The nanobody covers a largely helical face of the enterocin immunity protein from Lactobacillus helveticus, a surface that mixes hydrophobic and polar side chains and takes in a loop near the C-terminus. Nothing here is measured: every structure and effect on binding comes from a prediction model.

Target: MYQEDKNDLKIWLLNNITDLLVDKNTKPEERKVLLNAKHQLETGESANYVCNLIRVGLDPLSWQSKLSKGVTKFHYEIANGARPVSHQGGHLAVQLWA

Starting nanobody: QVKLEESGGGLVQAGRSLRLSCAASEHLFRSYAMGWFRQAPGKERESVAVIIIFVDLTSYADSVKGRFTISRDNAKKTLYLQMNSLKPEDTAVYYCAAVRVGDDIEISWGQGTQVTVSS

Co-folded model of the target and the binder:
């Protein structure tokens, strides 16, 4: 029971990444971000860190309306859980590149 | 000392070119992403160009595509913005930014360099 809470987010991430990587509609630029994220999960990085890598990495494609449908849904789900961005100069933004 | 320092701004005529430079500390140059933003008077800061360094992905605002090019010199730890075919609407303060990703997302900003494009 107690270990399931720690593993649930990592399992959710891995399942979604794996499904998107085999999806023919996933674009090459999206694959670059997803493959790095999968590698970081497999090397033991935290689920929260990997969420942040995916969010920041996909933001430019979202900004350009270039995300495939499946990746758009995944990006939205991650961005809704994203922490506010810290930065010098006082601006906080959920979507950095828009 | 952790800094980003922009240079290369100035006053230029429309149609001309400028290259902006952003000297970065090694710590910031190893960020997950780096990019250029700009802020015109009375407007919000907007993104111009970004590179997701870990995955070698570049993206540009629609208003600058085909005219601006982001690049890096690893030996000099410097990020560049080559700005060709400049227009008056490109007039702004241009900022270099570095995005470090951990359990939080952190953005470091430079002080900015003024670019003014006259008709």
């Amino acid at each position: 029971m107690y270990q399931e809470d720690k593993n649930d987010l990592k399992i959710w991430l891995l399942n979604n990444i794996t499904d998107l990587l085999v999806d023919k509609n996933t674009k090459p630029e999206e694959r670059k971000v997803l493959l790095n994220a999968k590698h970081q999960l497999e090397t033991g990085e935290s689920a929260n860190y990997v969420c942040n890598l995916i969010r920041v990495g996909l933001d430019p494609l979202s900004w350009q309306s270039k995300l495939s449908k499946g990746v758009t849904k995944f990006h939205y789900e991650i961005a809704n859980g994203a922490r506010p961005v810290s930065h010098q100069g006082g601006h906080l933004a959920v979507q950095l590149w828009a | 000392q952790v800094k980003l320092e922009e240079s290369g701004g100035g006053l230029v005529q429309a149609g001309r070119s400028l290259r902006l430079s952003c000297a970065a500390s090694e710590h910031l140059f190893r960020s997950y992403a780096m990019g250029w933003f700009r802020q015109a008077p009375g407007k919000e800061r907007e993104s111009v160009a970004v590179i997701i360094i870990f995955v070698d992905l570049t993206s540009y605002a629609d208003s600058v595509k085909g005219r601006f090019t982001i690049s890096r010199d690893n030996a000099k730890k410097t990020l560049y913005l080559q700005m060709n075919s400049l227009k008056p609407e490109d007039t702004a303060v241009y900022y270099c930014a570095a995005v470090r990703v951990g359990d939080d997302i952190e953005i470091s900003w430079g002080q900015g360099t003024q670019v003014t494009v006259s008709s």

Numbering runs sequentially along each chain, without an antibody scheme. The nanobody's CDR1 and CDR3 meet the target helix bearing N52, L53 and V56, its CDR2 reaches target E29 to N36, and its framework lies against target W63 and W97. Swaps are always in the nanobody, and each variant is compared with the current lead, initially the starting sequence.

As far as binding the target goes, Y32F with V55I is predicted to be detrimental. In CDR1, phenylalanine keeps the packing on target L53, V56 and G57 but lacks the hydroxyl that bonded to the L53 backbone. In CDR2, isoleucine touches only target K32, where valine also reached V33 and N36. Either loss could be responsible.

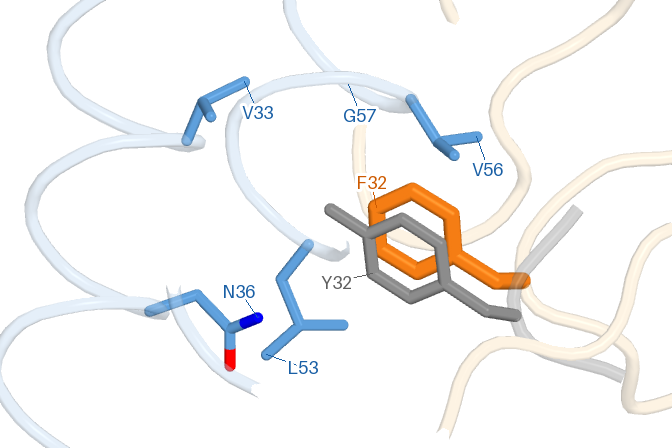
Y32F near target L53, V56 and G57, with the old side chain gray, the new one orange and target residues blue. Throughout, dashed lines are the polar contacts of just the one model drawn; a bond that most other predictions lack is treated as absent in the text.

With I105L applied in CDR3, binding is presumably maintained. Leucine keeps isoleucine's contacts with target N52 and V56 and adds L92, while the nanobody's D56 loses a backbone hydrogen bond to target K32. The changes may offset each other, and the lead stands.

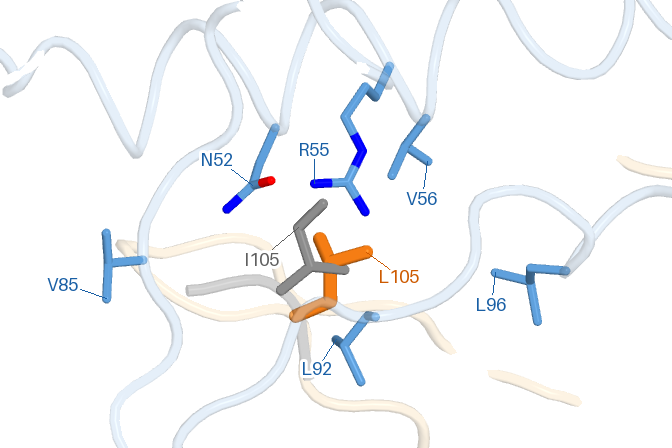
I105L near target N52, V56 and L92.

The CDR2 pair V55D and L57Y greatly weakens predicted binding. Aspartate forms a salt bridge with target K32 but gives up valine's packing on V33 and N36. Tyrosine keeps target E29 and loses L61. An exposed salt bridge competes with water and may be a poor trade for hydrophobic contact.

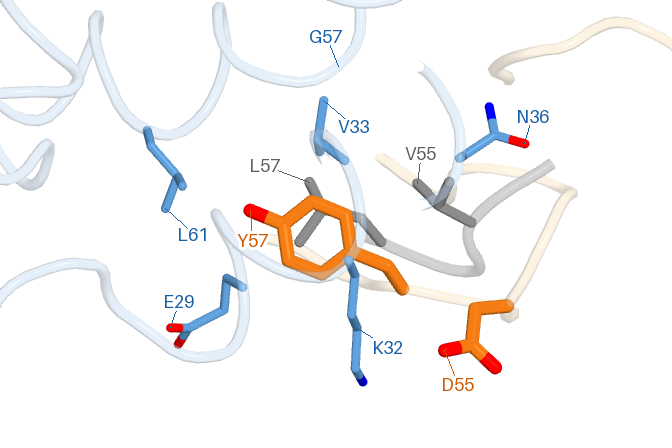
V55D and L57Y near target E29, K32, V33 and L61.

For A33P in CDR1 with V99I in CDR3, the predicted outcome is a loss of affinity. Proline touches target V56 in place of W97, and isoleucine adds L96 to valine's W97 contact. The neighboring nanobody Y32 loses its hold on target L53 and V56, perhaps because proline constrains the loop.

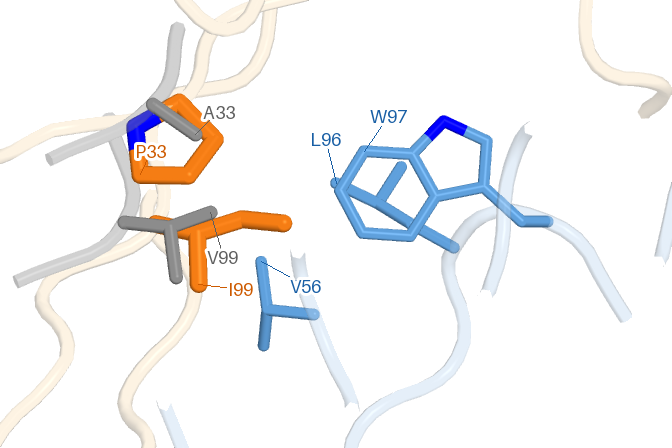
A33P and V99I near target V56, L96 and W97.

The model suggests that F54L with L57I, both in CDR2, leaves affinity about where it was. Position 54 only grazes the target with either side chain, and isoleucine meets target E29 and L61 just as leucine did. Neither swap is kept.

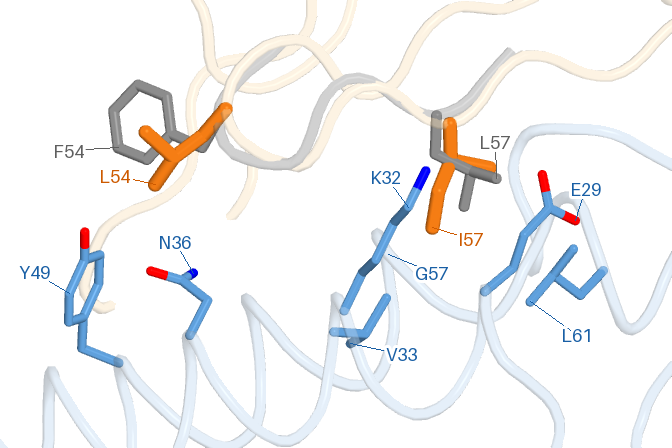
F54L and L57I near target E29, N36 and L61.

In terms of predicted binding, I52V in CDR2 with S108Y in CDR3 is beneficial. The shorter valine keeps target G57 but lets go of P60, and position 108 has no lasting contact before or after. The nanobody's S47 gains a hydrogen bond to the backbone of target A98, but the contacts offer little explanation. Both swaps enter the current lead.

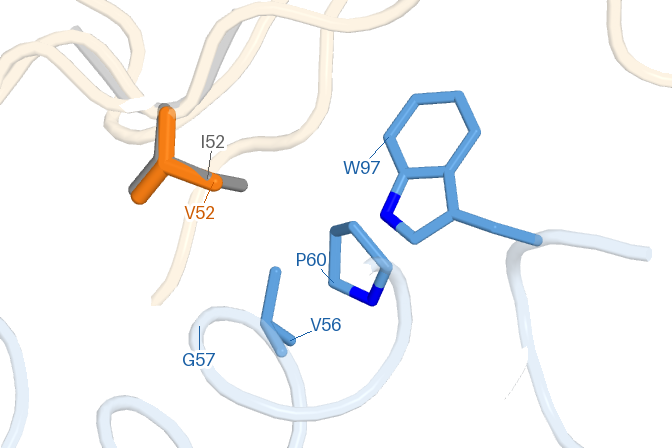
I52V near target G57 and P60.

With V99Y applied, binding is expected to be enhanced. In the lead, this CDR3 valine touches target V56, L96 and W97, whereas tyrosine holds only V56. Framework F37 moves from target W97 to W63, and the nanobody's D62 gains a backbone hydrogen bond to target Q64. The larger ring may help by reseating the framework. V99Y is carried forward.

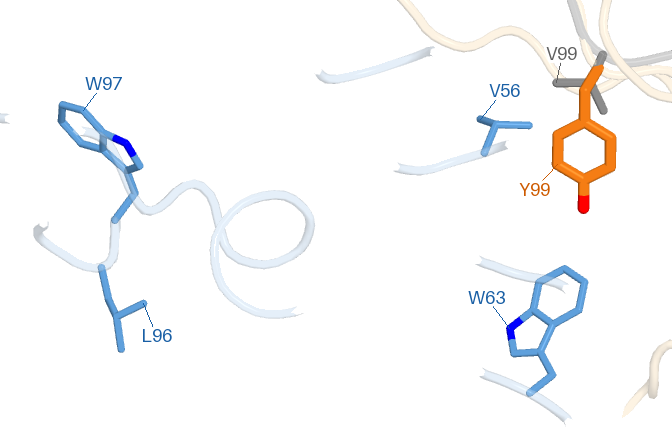
V99Y near target V56, W63, L96 and W97.

The CDR3 pair D103Q and I105W sharply weakens modelled binding. Aspartate bonded to target S46 and made backbone hydrogen bonds with N48 and N52, but glutamine makes no stable contact. Tryptophan leaves target N52 and V56 for R55, and the nanobody shifts position. The larger side chains probably fit poorly against this helix.

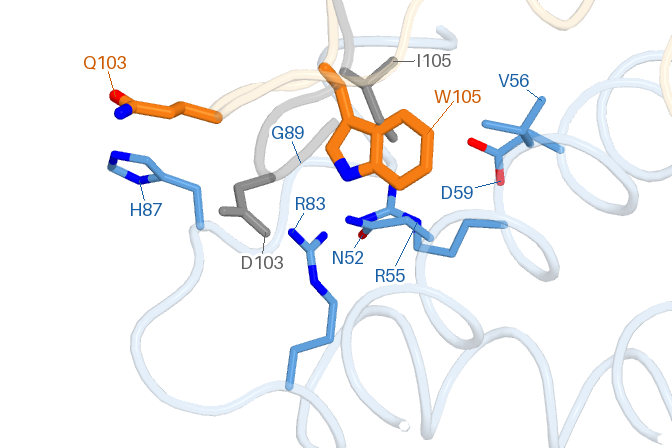
D103Q and I105W near target N52, R55 and V56, with the old binder overlaid on the new pose.

For the reversions Y99V and Y108S, the prediction is a loss of affinity. Valine recovers target L96 and W97 and position 108 stays out of contact, while the framework gives up the F37 contact with target W63 and the D62 bond to target Q64. This supports tyrosine at 99 but does not isolate the role of 108.

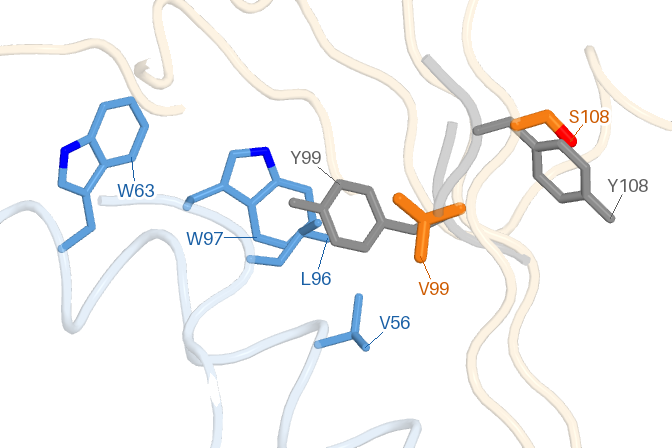
Y99V and Y108S, with target V56, W63, L96 and W97.

The model suggests that I105L, now made in the current lead, leaves affinity far lower than before. Leucine keeps target V56 but trades N52 for R55, and the nanobody's D103 loses its backbone bond to target N48. The same swap was neutral earlier, so its effect appears to depend on the surrounding residues, possibly including the new Y99.

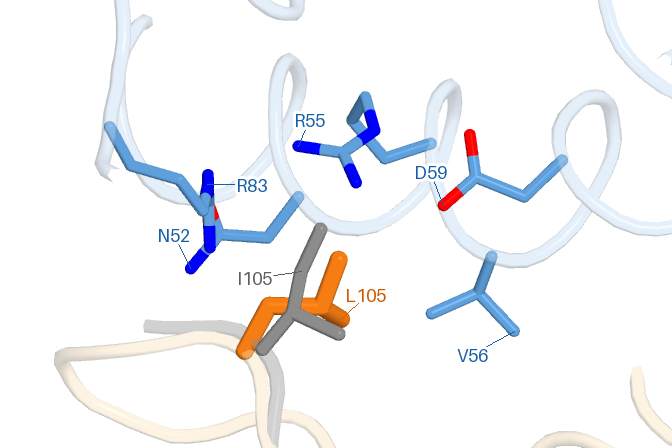
I105L near target N52, R55 and V56, with the old binder overlaid on the new pose.

As far as predicted binding goes, V55R with Y99N is strongly detrimental. Arginine loses all of valine's packing on target K32, V33 and N36, and its positive charge may be unwelcome near that lysine. Asparagine touches target V56 and W97 but removes the ring that helped earlier. The nanobody also settles differently.

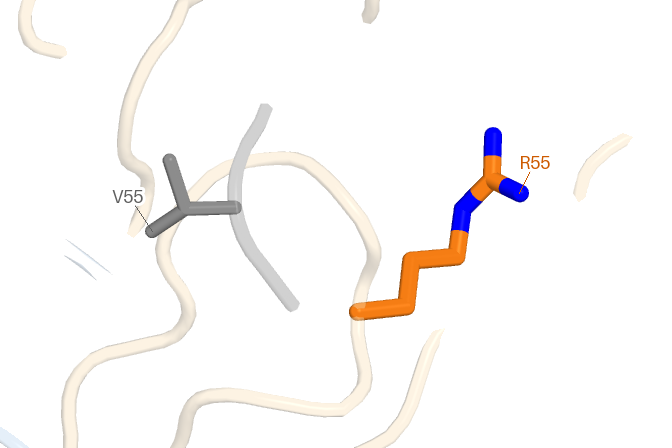
V55R, with the old binder overlaid on the new pose and no target residue close enough to draw.

With G102N and D103Q applied in CDR3, binding is presumably much reduced. Asparagine loses glycine's backbone bond to target N52. Glutamine keeps its own backbone bond to N52 but drops those to target S46 and N48. The nanobody's Y32 also loses its bond to target L53. Both variants containing D103Q fare badly, which suggests that the short aspartate suits this polar spot, though neither tests it alone.

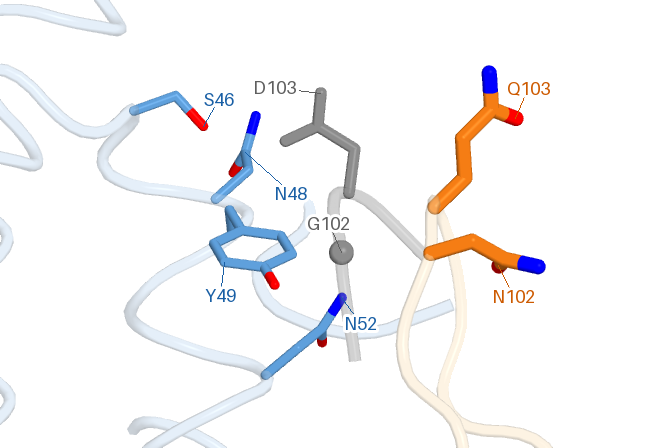
G102N and D103Q near target S46, N48, Y49 and N52.

V52N with V55D severely weakens computed binding. Asparagine only skims target G57, where valine packed, and this time aspartate makes no salt bridge or other lasting contact. The nanobody shifts on the target. Both swaps put polar groups where CDR2 offered hydrophobic ones, a likely cause of the loss.

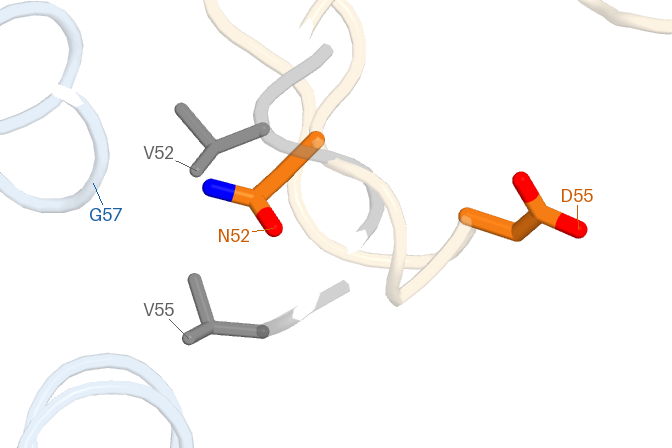
V52N and V55D, with target G57 and the old binder overlaid on the new pose.

For F54Y in CDR2, the predicted outcome is a loss of affinity. Phenylalanine had no consistent contact, whereas tyrosine packs on target N36, L53 and G57 and bonds to the L53 backbone. That bond belonged to the nanobody's Y32, which turns toward target Y49 and leaves V56 and G57. The new contacts seem to displace better ones.

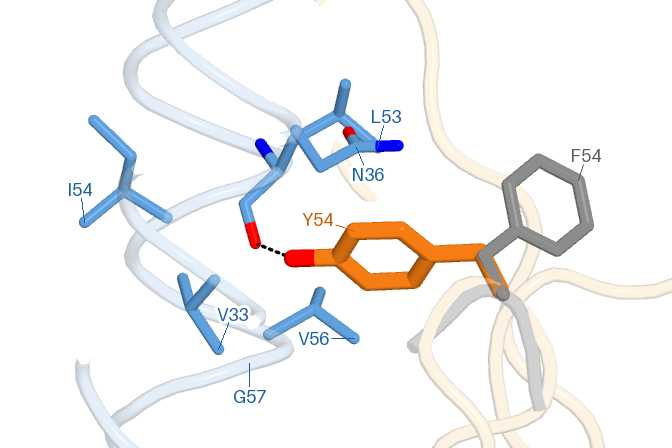
F54Y near target N36, L53 and G57, with the old binder overlaid on the new pose.

The model suggests that L57N with S59T, both in CDR2, leaves affinity higher than before. Asparagine keeps leucine's contact with target E29 and adds a hydrogen bond to its backbone. Threonine, with its extra methyl group, packs on target P60, which serine only brushed. Either could outweigh the lost bond between nanobody D62 and target Q64, and both join the lead.

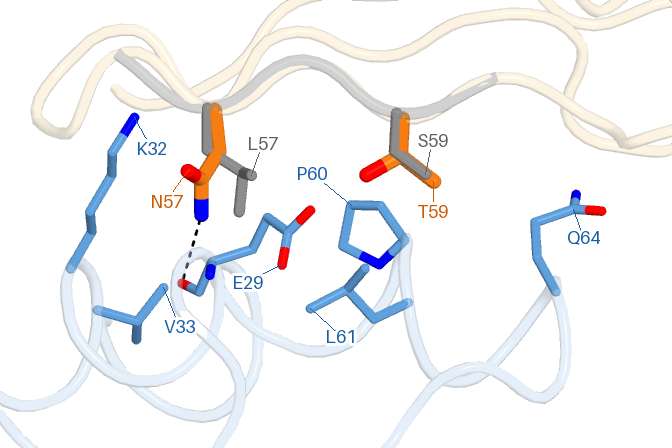
L57N and S59T near target E29 and P60, with the old binder overlaid on the new pose.

For predicted binding, G102S is neutral. Serine preserves glycine's hydrogen bond to target N52, which uses the CDR3 backbone and can evidently tolerate a small side chain. The lead keeps its glycine.

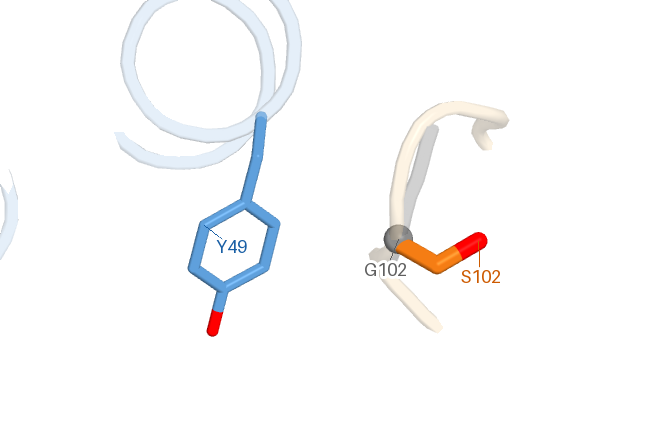
G102S near target Y49.

The best design overall carries I52V, L57N, S59T, V99Y and S108Y. Its interface is modelled with confidence, and it is predicted to bind far better than the starting nanobody.

Final nanobody: QVKLEESGGGLVQAGRSLRLSCAASEHLFRSYAMGWFRQAPGKERESVAVIVIFVDNTTYADSVKGRFTISRDNAKKTLYLQMNSLKPEDTAVYYCAAYRVGDDIEIYWGQGTQVTVSS

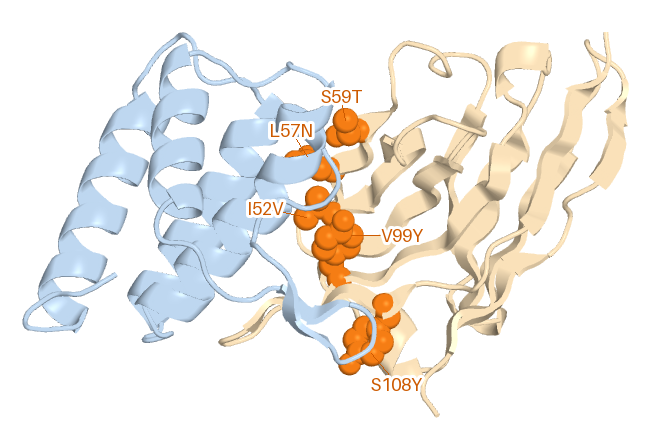
The final complex, with the target pale blue, the nanobody pale orange and the changed side chains as orange spheres.

The predictions favor a binder that holds the target's central helix with both packing and hydrogen bonds. Tyrosine at nanobody position 32 covers target L53, V56 and G57 and bonds to the L53 backbone. In CDR3, the preferred set is tyrosine at 99 against target V56 and L96, glycine or serine at 102, aspartate at 103 toward target S46, N48 and N52, and isoleucine at 105. Nanobody V101 on the same helix and framework F37 on target W63 and W97 also contribute contacts, but neither is varied.

In CDR2, the predictions favor compact valines at 52 and 55, facing target G57 and the K32, V33 and N36 patch respectively, with asparagine at 57 toward target E29 and threonine at 59 on target P60. They argue against tyrosine at 54 and leucine at 105 in the improved design. On the weaker evidence of paired swaps, they also disfavor charge at 55, proline at 33, glutamine at 103, tryptophan at 105 and removing the hydroxyl at 32.